# Shaping a minibinder against a DnaJ domain

A histidine, first in the histidine-proline-aspartate motif that marks J domains, sits in a loop at this largely helical site. The target is a DnaJ domain-containing protein from Methylomonas, and the design is an 85-residue minibinder.

Target sequence: MHQYKNYYDVLKVTADAPIVVIQAAFKALMQLNHPDHFEGREDESVMIAMQLREAFDVLTNPATREQYDRWLGKESGTPPEANGQQPCLNATSKQAA

Starting binder: SERLFRELFRLLEKAKKKLERDEISDEMVRRVLDLFMRVLEENPDRGSPKVKRVKKEFAYFFYELNEKLMERIEEEEEEEEEENQ

Here is the predicted structure of the unmutated complex.
Amino acid sequence: MHQYKNYYDVLKVTADAPIVVIQAAFKALMQLNHPDHFEGREDESVMIAMQLREAFDVLTNPATREQYDRWLGKESGTPPEANGQQPCLNATSKQAA
Amino acid sequence: SERLFRELFRLLEKAKKKLERDEISDEMVRRVLDLFMRVLEENPDRGSPKVKRVKKEFAYFFYELNEKLMERIEEEEEEEEEENQ
């Protein structure tokens, strides 16, 4: 019963979630994964946080979200991204592909 | 490899201070992330004290970075609502 986990699954929201719900989910999930809860396993906290932030960055930008939704419907290799896989890189979208 | 750890710790301390002052740049964040990932790739042994330490320092930095992002988003929403009144 295991599928490739997509950005909506990472944030535990539906694919039609409005941006404000995505923002609330990101905030809640980040707080649940506070590094204080991971003593000795902080790499797990980091990996979770990076996955959360990547999903947040793509899904809260309308242009990249549209590209991601199209990619998701086609089932291709690499998810589309706004010129970076790293969290916090470019708080705003800089360009289209 | 010990040089990568020193560079990362030094960069992290600088980045933390800039973050506290709301002066951190996207470039600084990318440098921290790139160096952190290089350290992890070159040191897969998670039992090493230096690896554990850098993961912990990065975890707190990254959490605070994202918390500041959410604070900015909430402030922008509040400012937009006040302007519309």
């Amino acid at each position: 019963m295991h599928q490739y986990k997509n950005y909506y699954d990472v944030l535990k929201v539906t694919a039609d979630a409005p941006i404000v719900v995505i923002q609330a989910a990101f905030k809640a999930l980040m707080q649940l994964n506070h590094p204080d809860h991971f003593e000795g396993r902080e790499d797990e906290s980091v990996m979770i946080a990076m996955q959360l932030r990547e999903a947040f960055d793509v899904l809260t930008n309308p242009a990249t979200r549209e590209q991601y939704d199209r990619w998701l419907g086609k089932e291709s290799g690499t998810p589309p991204e706004a010129n970076g896989q790293q969290p916090c890189l470019n708080a705003t979208s800089k360009q289209a592909a | 490899s010990e040089r990568l750890f020193r560079e990362l710790f030094r960069l992290l301390e600088k980045a933390k201070k800039k973050l506290e002052r709301d002066e951190i740049s996207d470039e600084m964040v990318r440098r921290v992330l790139d160096l952190f990932m290089r350290v992890l790739e070159e040191n897969p042994d998670r039992g090493s004290p230096k690896v554990k330490r850098v993961k912990k320092e990065f975890a707190y930095f990254f959490y605070e970075l994202n918390e500041k992002l959410m604070e900015r988003i909430e402030e922008e929403e509040e400012e937009e609502e006040e302007e519309n009144q």

All structures and outcomes here are computed predictions, and none has been confirmed by experiment. Each candidate is compared with its parent, the best design so far. Residues belong to the binder unless marked as the target's.

## Candidate 1

What do E27A in helix 2 and L69H in helix 3 do?

The candidate ranks better and becomes the parent. Like the leucine, H69 rests against target R53 and F56, but it also hydrogen-bonds to that arginine. Position 27 makes no lasting contact either way. Elsewhere, L33 and M37 reach target M50 and M47, respectively. The new bond may help, though neither substitution is tested alone.

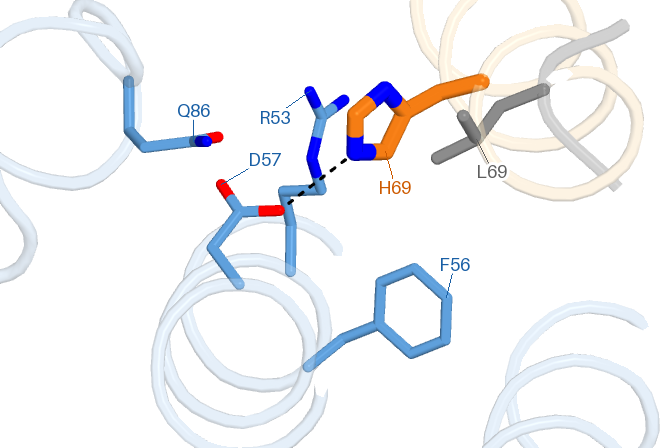
L69H, with the old side chain gray, the new one orange, and target R53, F56 and D57 blue. Each close-up shows one of several predicted models, with close polar atoms joined by dashes; the text follows the consensus of the predictions, so the two can differ.

## Candidate 2

How does R30E in helix 2 fare with Y60H and N66H in helix 3?

It ranks far worse. In the parent, Y60 covers target H34, P35 and D36, hydrogen-bonding to the aspartate, while N66 bonds to target R53 and R30 has no stable partner. The candidate cannot be placed reliably, so disruption of those bonds is only a plausible cause.

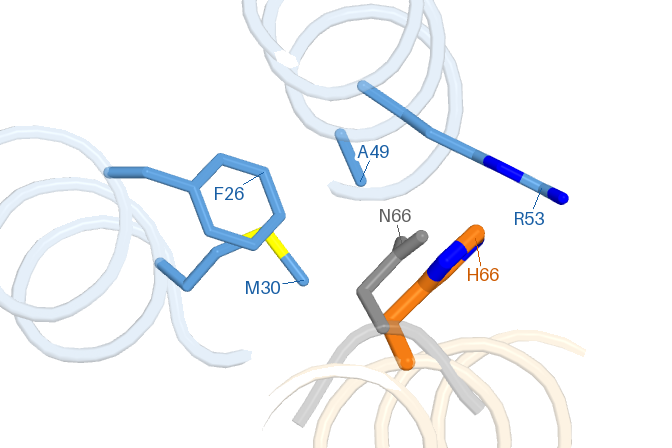
N66H beside target F26, M30 and R53.

## Candidate 3

What follows from F62H and Y63R, midway along helix 3?

The ranking is far worse, and the predicted arrangement is uncertain. Previously, F62 lies against target A49 and M50, and Y63 against target M30, H34 and P35. More polar side chains probably suit this largely nonpolar surface poorly.

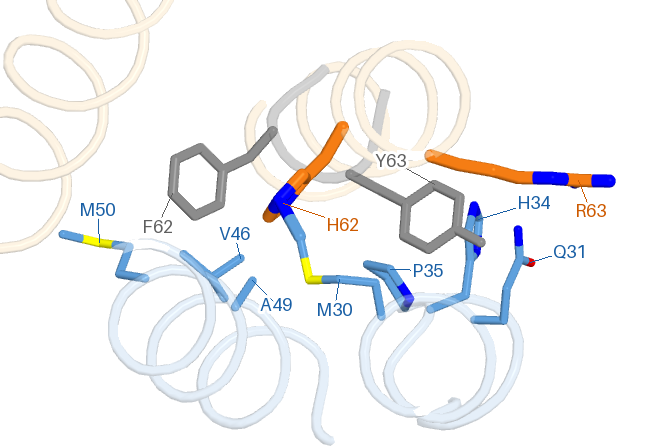
F62H and Y63R near target M30, H34, P35, A49 and M50.

## Candidate 4

What about M37F in helix 2 with L65H in helix 3?

This pair ranks better and is carried forward. Where M37 meets only target M47, F37 spans target V46, M47 and M50. H65 grazes target R53, whereas the leucine had no regular contact. The binder also shifts, and H69 leaves target F56. Broader hydrophobic coverage is a likely, though unisolated, benefit.

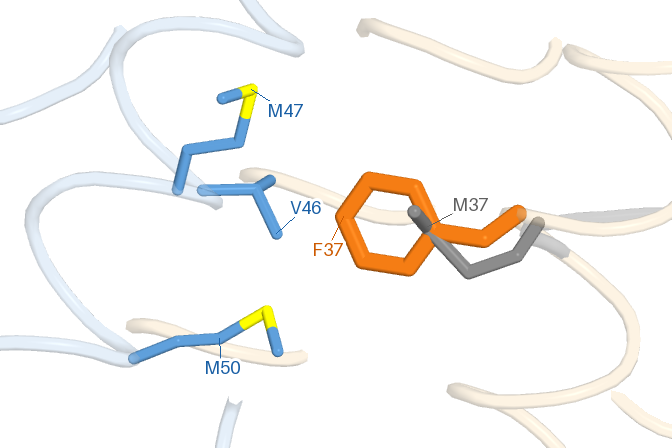
M37F beside target V46, M47 and M50.

## Candidate 5

How do L33F in helix 2 and K55R and K56Y in helix 3 affect the design?

Together they rank worse. F33 adds target V46 to its contact with target M50, R55 adds a salt bridge to target E42, and position 56 still only brushes that glutamate. However, F36 loses target V46 and F37 loses target M50, suggesting that the extra ring displaces its neighbours.

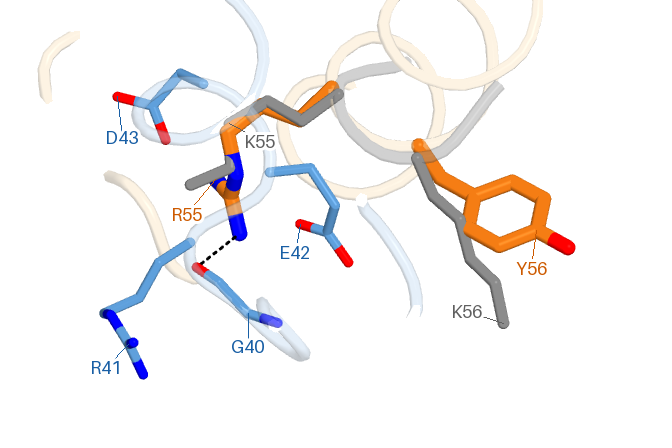
K55R and K56Y near target G40, E42 and D43.

## Candidate 6

What happens with Y63L and E82P, both in helix 3?

The result ranks worse. In this parent, Y63 nestles among target M30, N33, H34, P35, S45 and A49, hydrogen-bonding to the asparagine and serine. Leucine, smaller and without a hydroxyl, retains only target H34 and P35. Position 82 stays off the interface, although proline could disturb the helix end.

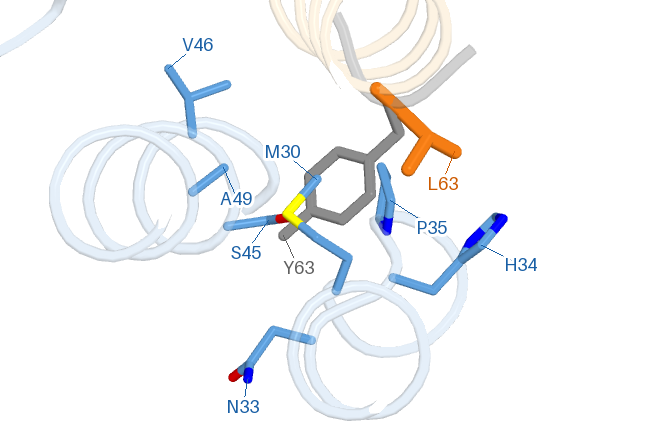
Y63L amid target M30, N33, H34, P35 and S45.

## Candidate 7

Do K17E in helix 1 and E67Q in helix 3 move the ranking?

It is essentially unchanged, and the parent stays. Position 17 has no stable target partner, and Q67 gives up only a glancing touch on target H34. H69 regains target F56 and hydrogen-bonds to target D57, with no evident net benefit.

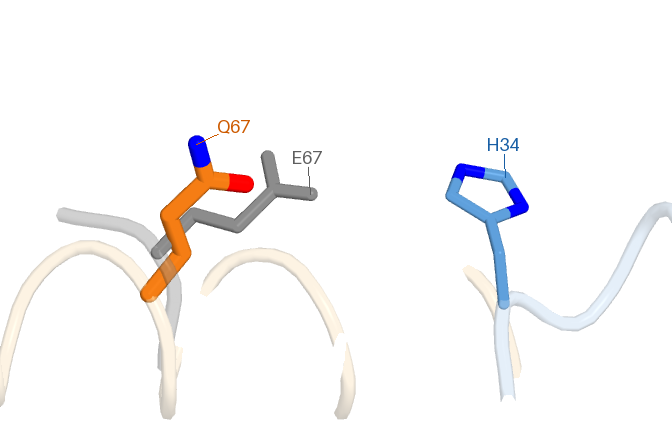
E67Q near target H34.

## Candidate 8

What comes of pairing D26N in helix 2 with F62D?

The pair ranks far worse. Position 26 remains out of contact. D62 trades the ring's packing against target A49 and M50 for a salt bridge to target R53, while H69 stops leaning on that arginine. The charge pair apparently cannot replace the hydrophobic contact.

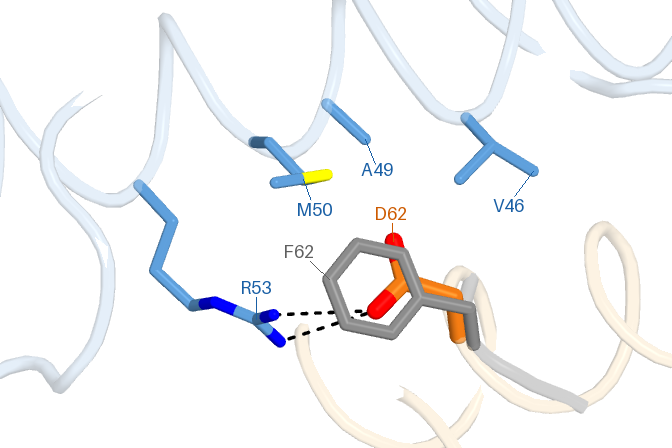
F62D beside target A49, M50 and R53.

## Candidate 9

How does L33I fare with E77D, late in helix 3?

It ranks far worse, although both substitutions are conservative. I33 still meets target M50, but the shorter D77 loses the hydrogen bond to target Q23, and F36 slips off target V46. Branching near the backbone at position 33 may disturb packing, but these contacts hardly explain so large a drop.

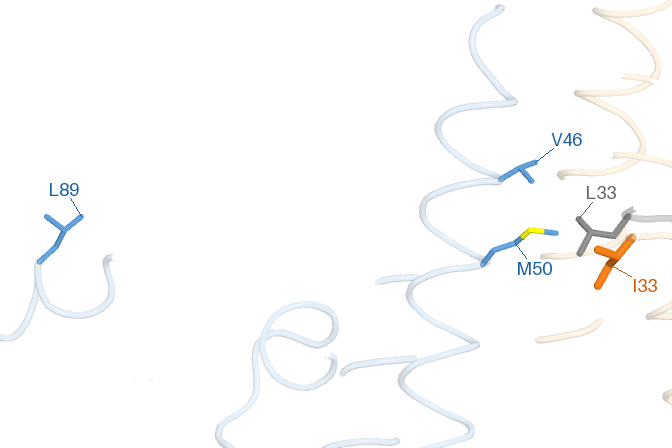
L33I near target V46, M50 and L89.

## Candidate 10

What do F58T, E64R and E67Q do along helix 3?

They rank better, giving a new parent. T58 only skims target V46, which the phenylalanine pressed against. Position 64 stays out of contact, and Q67 loses a light touch on target H34, as in candidate 7. The contacts do not explain the gain.

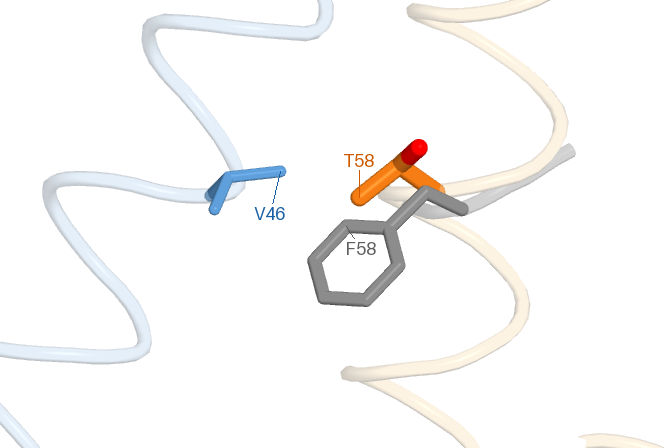
F58T beside target V46.

## Candidate 11

Where do Y63M and H69E leave the design?

It ranks worse than the parent. M63 keeps target M30, H34 and P35, and E69 keeps target R53 and F56. However, M70 moves from target F56 toward target K27, and E77 loses its bond to target Q23. Flexible chains may hold the helix in place less well than rings.

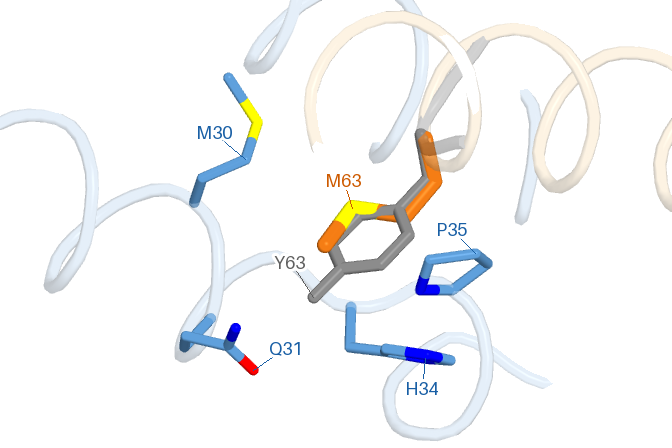
Y63M beside target M30, H34 and P35.

## Candidate 12

What is the effect of Y63Q with H65K?

The candidate ranks far worse. Q63 still touches target H34 and P35 but swaps packing against target M30 for a hydrogen bond to its backbone. H65 bonds to target R53 in the parent, whereas K65 brings a positive charge close to it. Repulsion may contribute, and the binder shifts, pulling F36 off target D43 and V46.

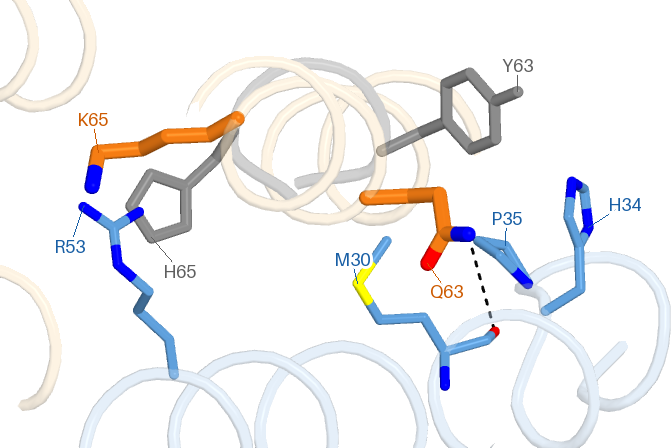
Y63Q and H65K near target M30, H34, P35 and R53, with the old binder overlaid on the new pose.

## Candidate 13

How do F37N and E77S compare with the parent?

They rank worse. The small, polar N37 lets go of target V46, M47 and M50, and S77 lacks the glutamate's hydrogen bond to target Q23. Either loss could account for the decline.

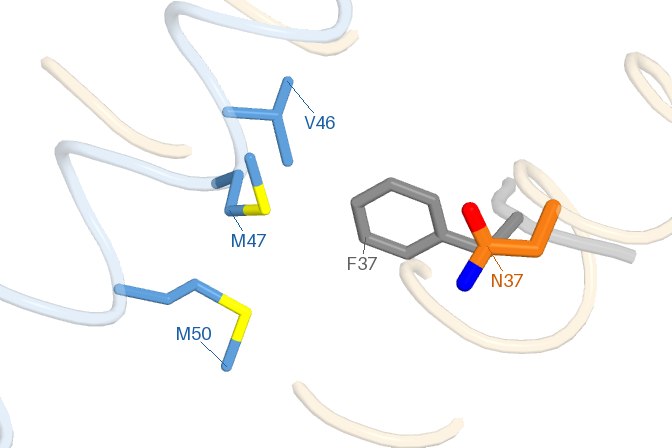
F37N near target V46, M47 and M50.

## Candidate 14

What about the neighbouring helix 2 substitutions F36L and F37M?

This combination ranks worse. L36 keeps target V46 but loses target D43, and M37 holds only target M47 from the patch that F37 covers. E77 also loses its bond to target Q23. Together with candidates 4 and 13, this suggests that a broad ring suits position 37.

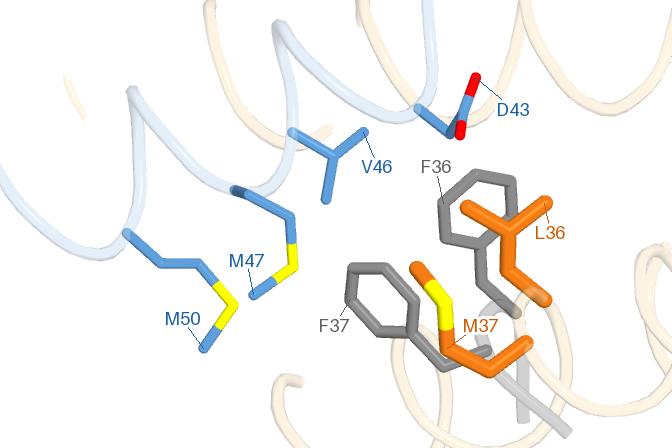
F36L and F37M beside target D43, V46, M47 and M50.

## Candidate 15

What happens when Y60E and F62E put glutamates on helix 3?

The design ranks far worse. E60 gives up the tyrosine's packing and hydrogen bond and sets a negative charge beside target D36. E62 retains target A49 but loses target M50. Repulsion and reduced hydrophobic contact probably both matter.

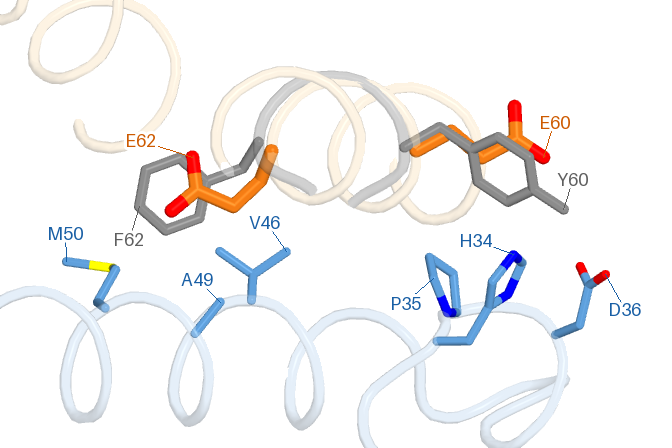
Y60E and F62E near target H34, P35, D36, A49 and M50.

## Candidate 16

How does L40Y in helix 2 fare with F62I and H69Y?

The trio ranks far worse. Both tyrosines preserve the earlier packing, and Y40 adds a hydrogen bond to target D43, while K55 loses its salt bridge there. I62 leaves target M50 and merely grazes target V46 and A49, suggesting that position 62 needs shape and reach as well as hydrophobicity.

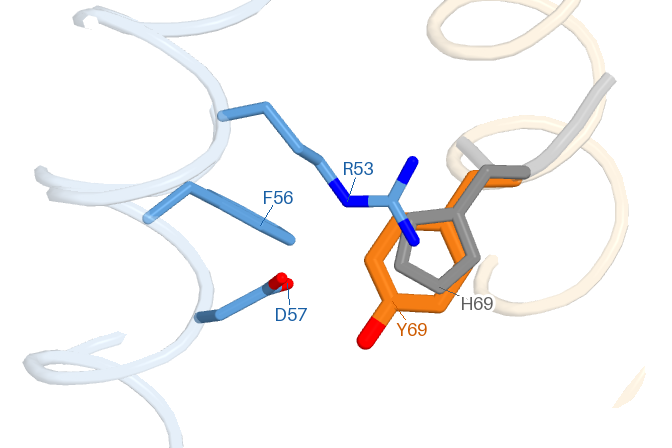
H69Y beside target R53, F56 and D57.

## The final design and what the target favors

Candidate 10 is the best overall. It carries E27A, M37F, F58T, E64R, L65H, E67Q and L69H, ranks far better than the start, and has a confidently predicted interface.

Final binder: SERLFRELFRLLEKAKKKLERDEISDAMVRRVLDLFFRVLEENPDRGSPKVKRVKKETAYFFYRHNQKHMERIEEEEEEEEEENQ

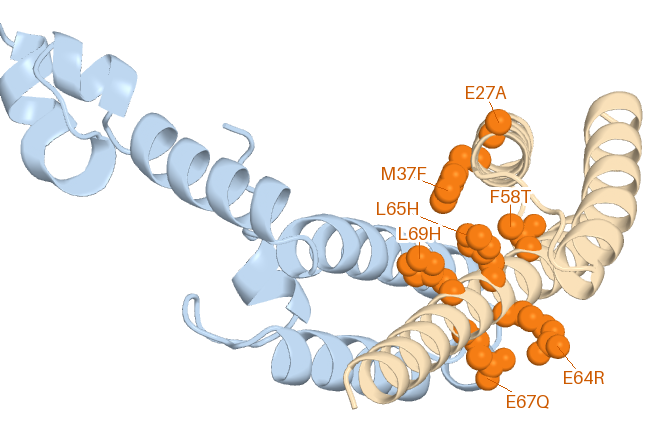
The final complex, with the target pale blue, the binder pale orange, and side chains that differ from the start as orange spheres.

The predictions favor an aromatic centre, although substitutions made in groups leave each position's role an inference. F62 covers target A49 and M50, and Y60 and Y63 lie against the target's H34 and P35. From helix 2, L33, F36 and F37 together cover target V46, M47 and M50.

Around that centre, they favor matched polar partners: K55 for target D43, E74 for target K27, and a long glutamate at 77 for target Q23. H65, N66 and H69 surround target R53, while the nonpolar M70 and I73 rest on target F56.

The predictions argue against like charges beside target D36 or R53, added bulk or altered branching at binder position 33, and smaller or more polar replacements for the binder's rings at 37, 60, 62 and 63. Above all they favor keeping F62, since every candidate that replaces it ranks far worse.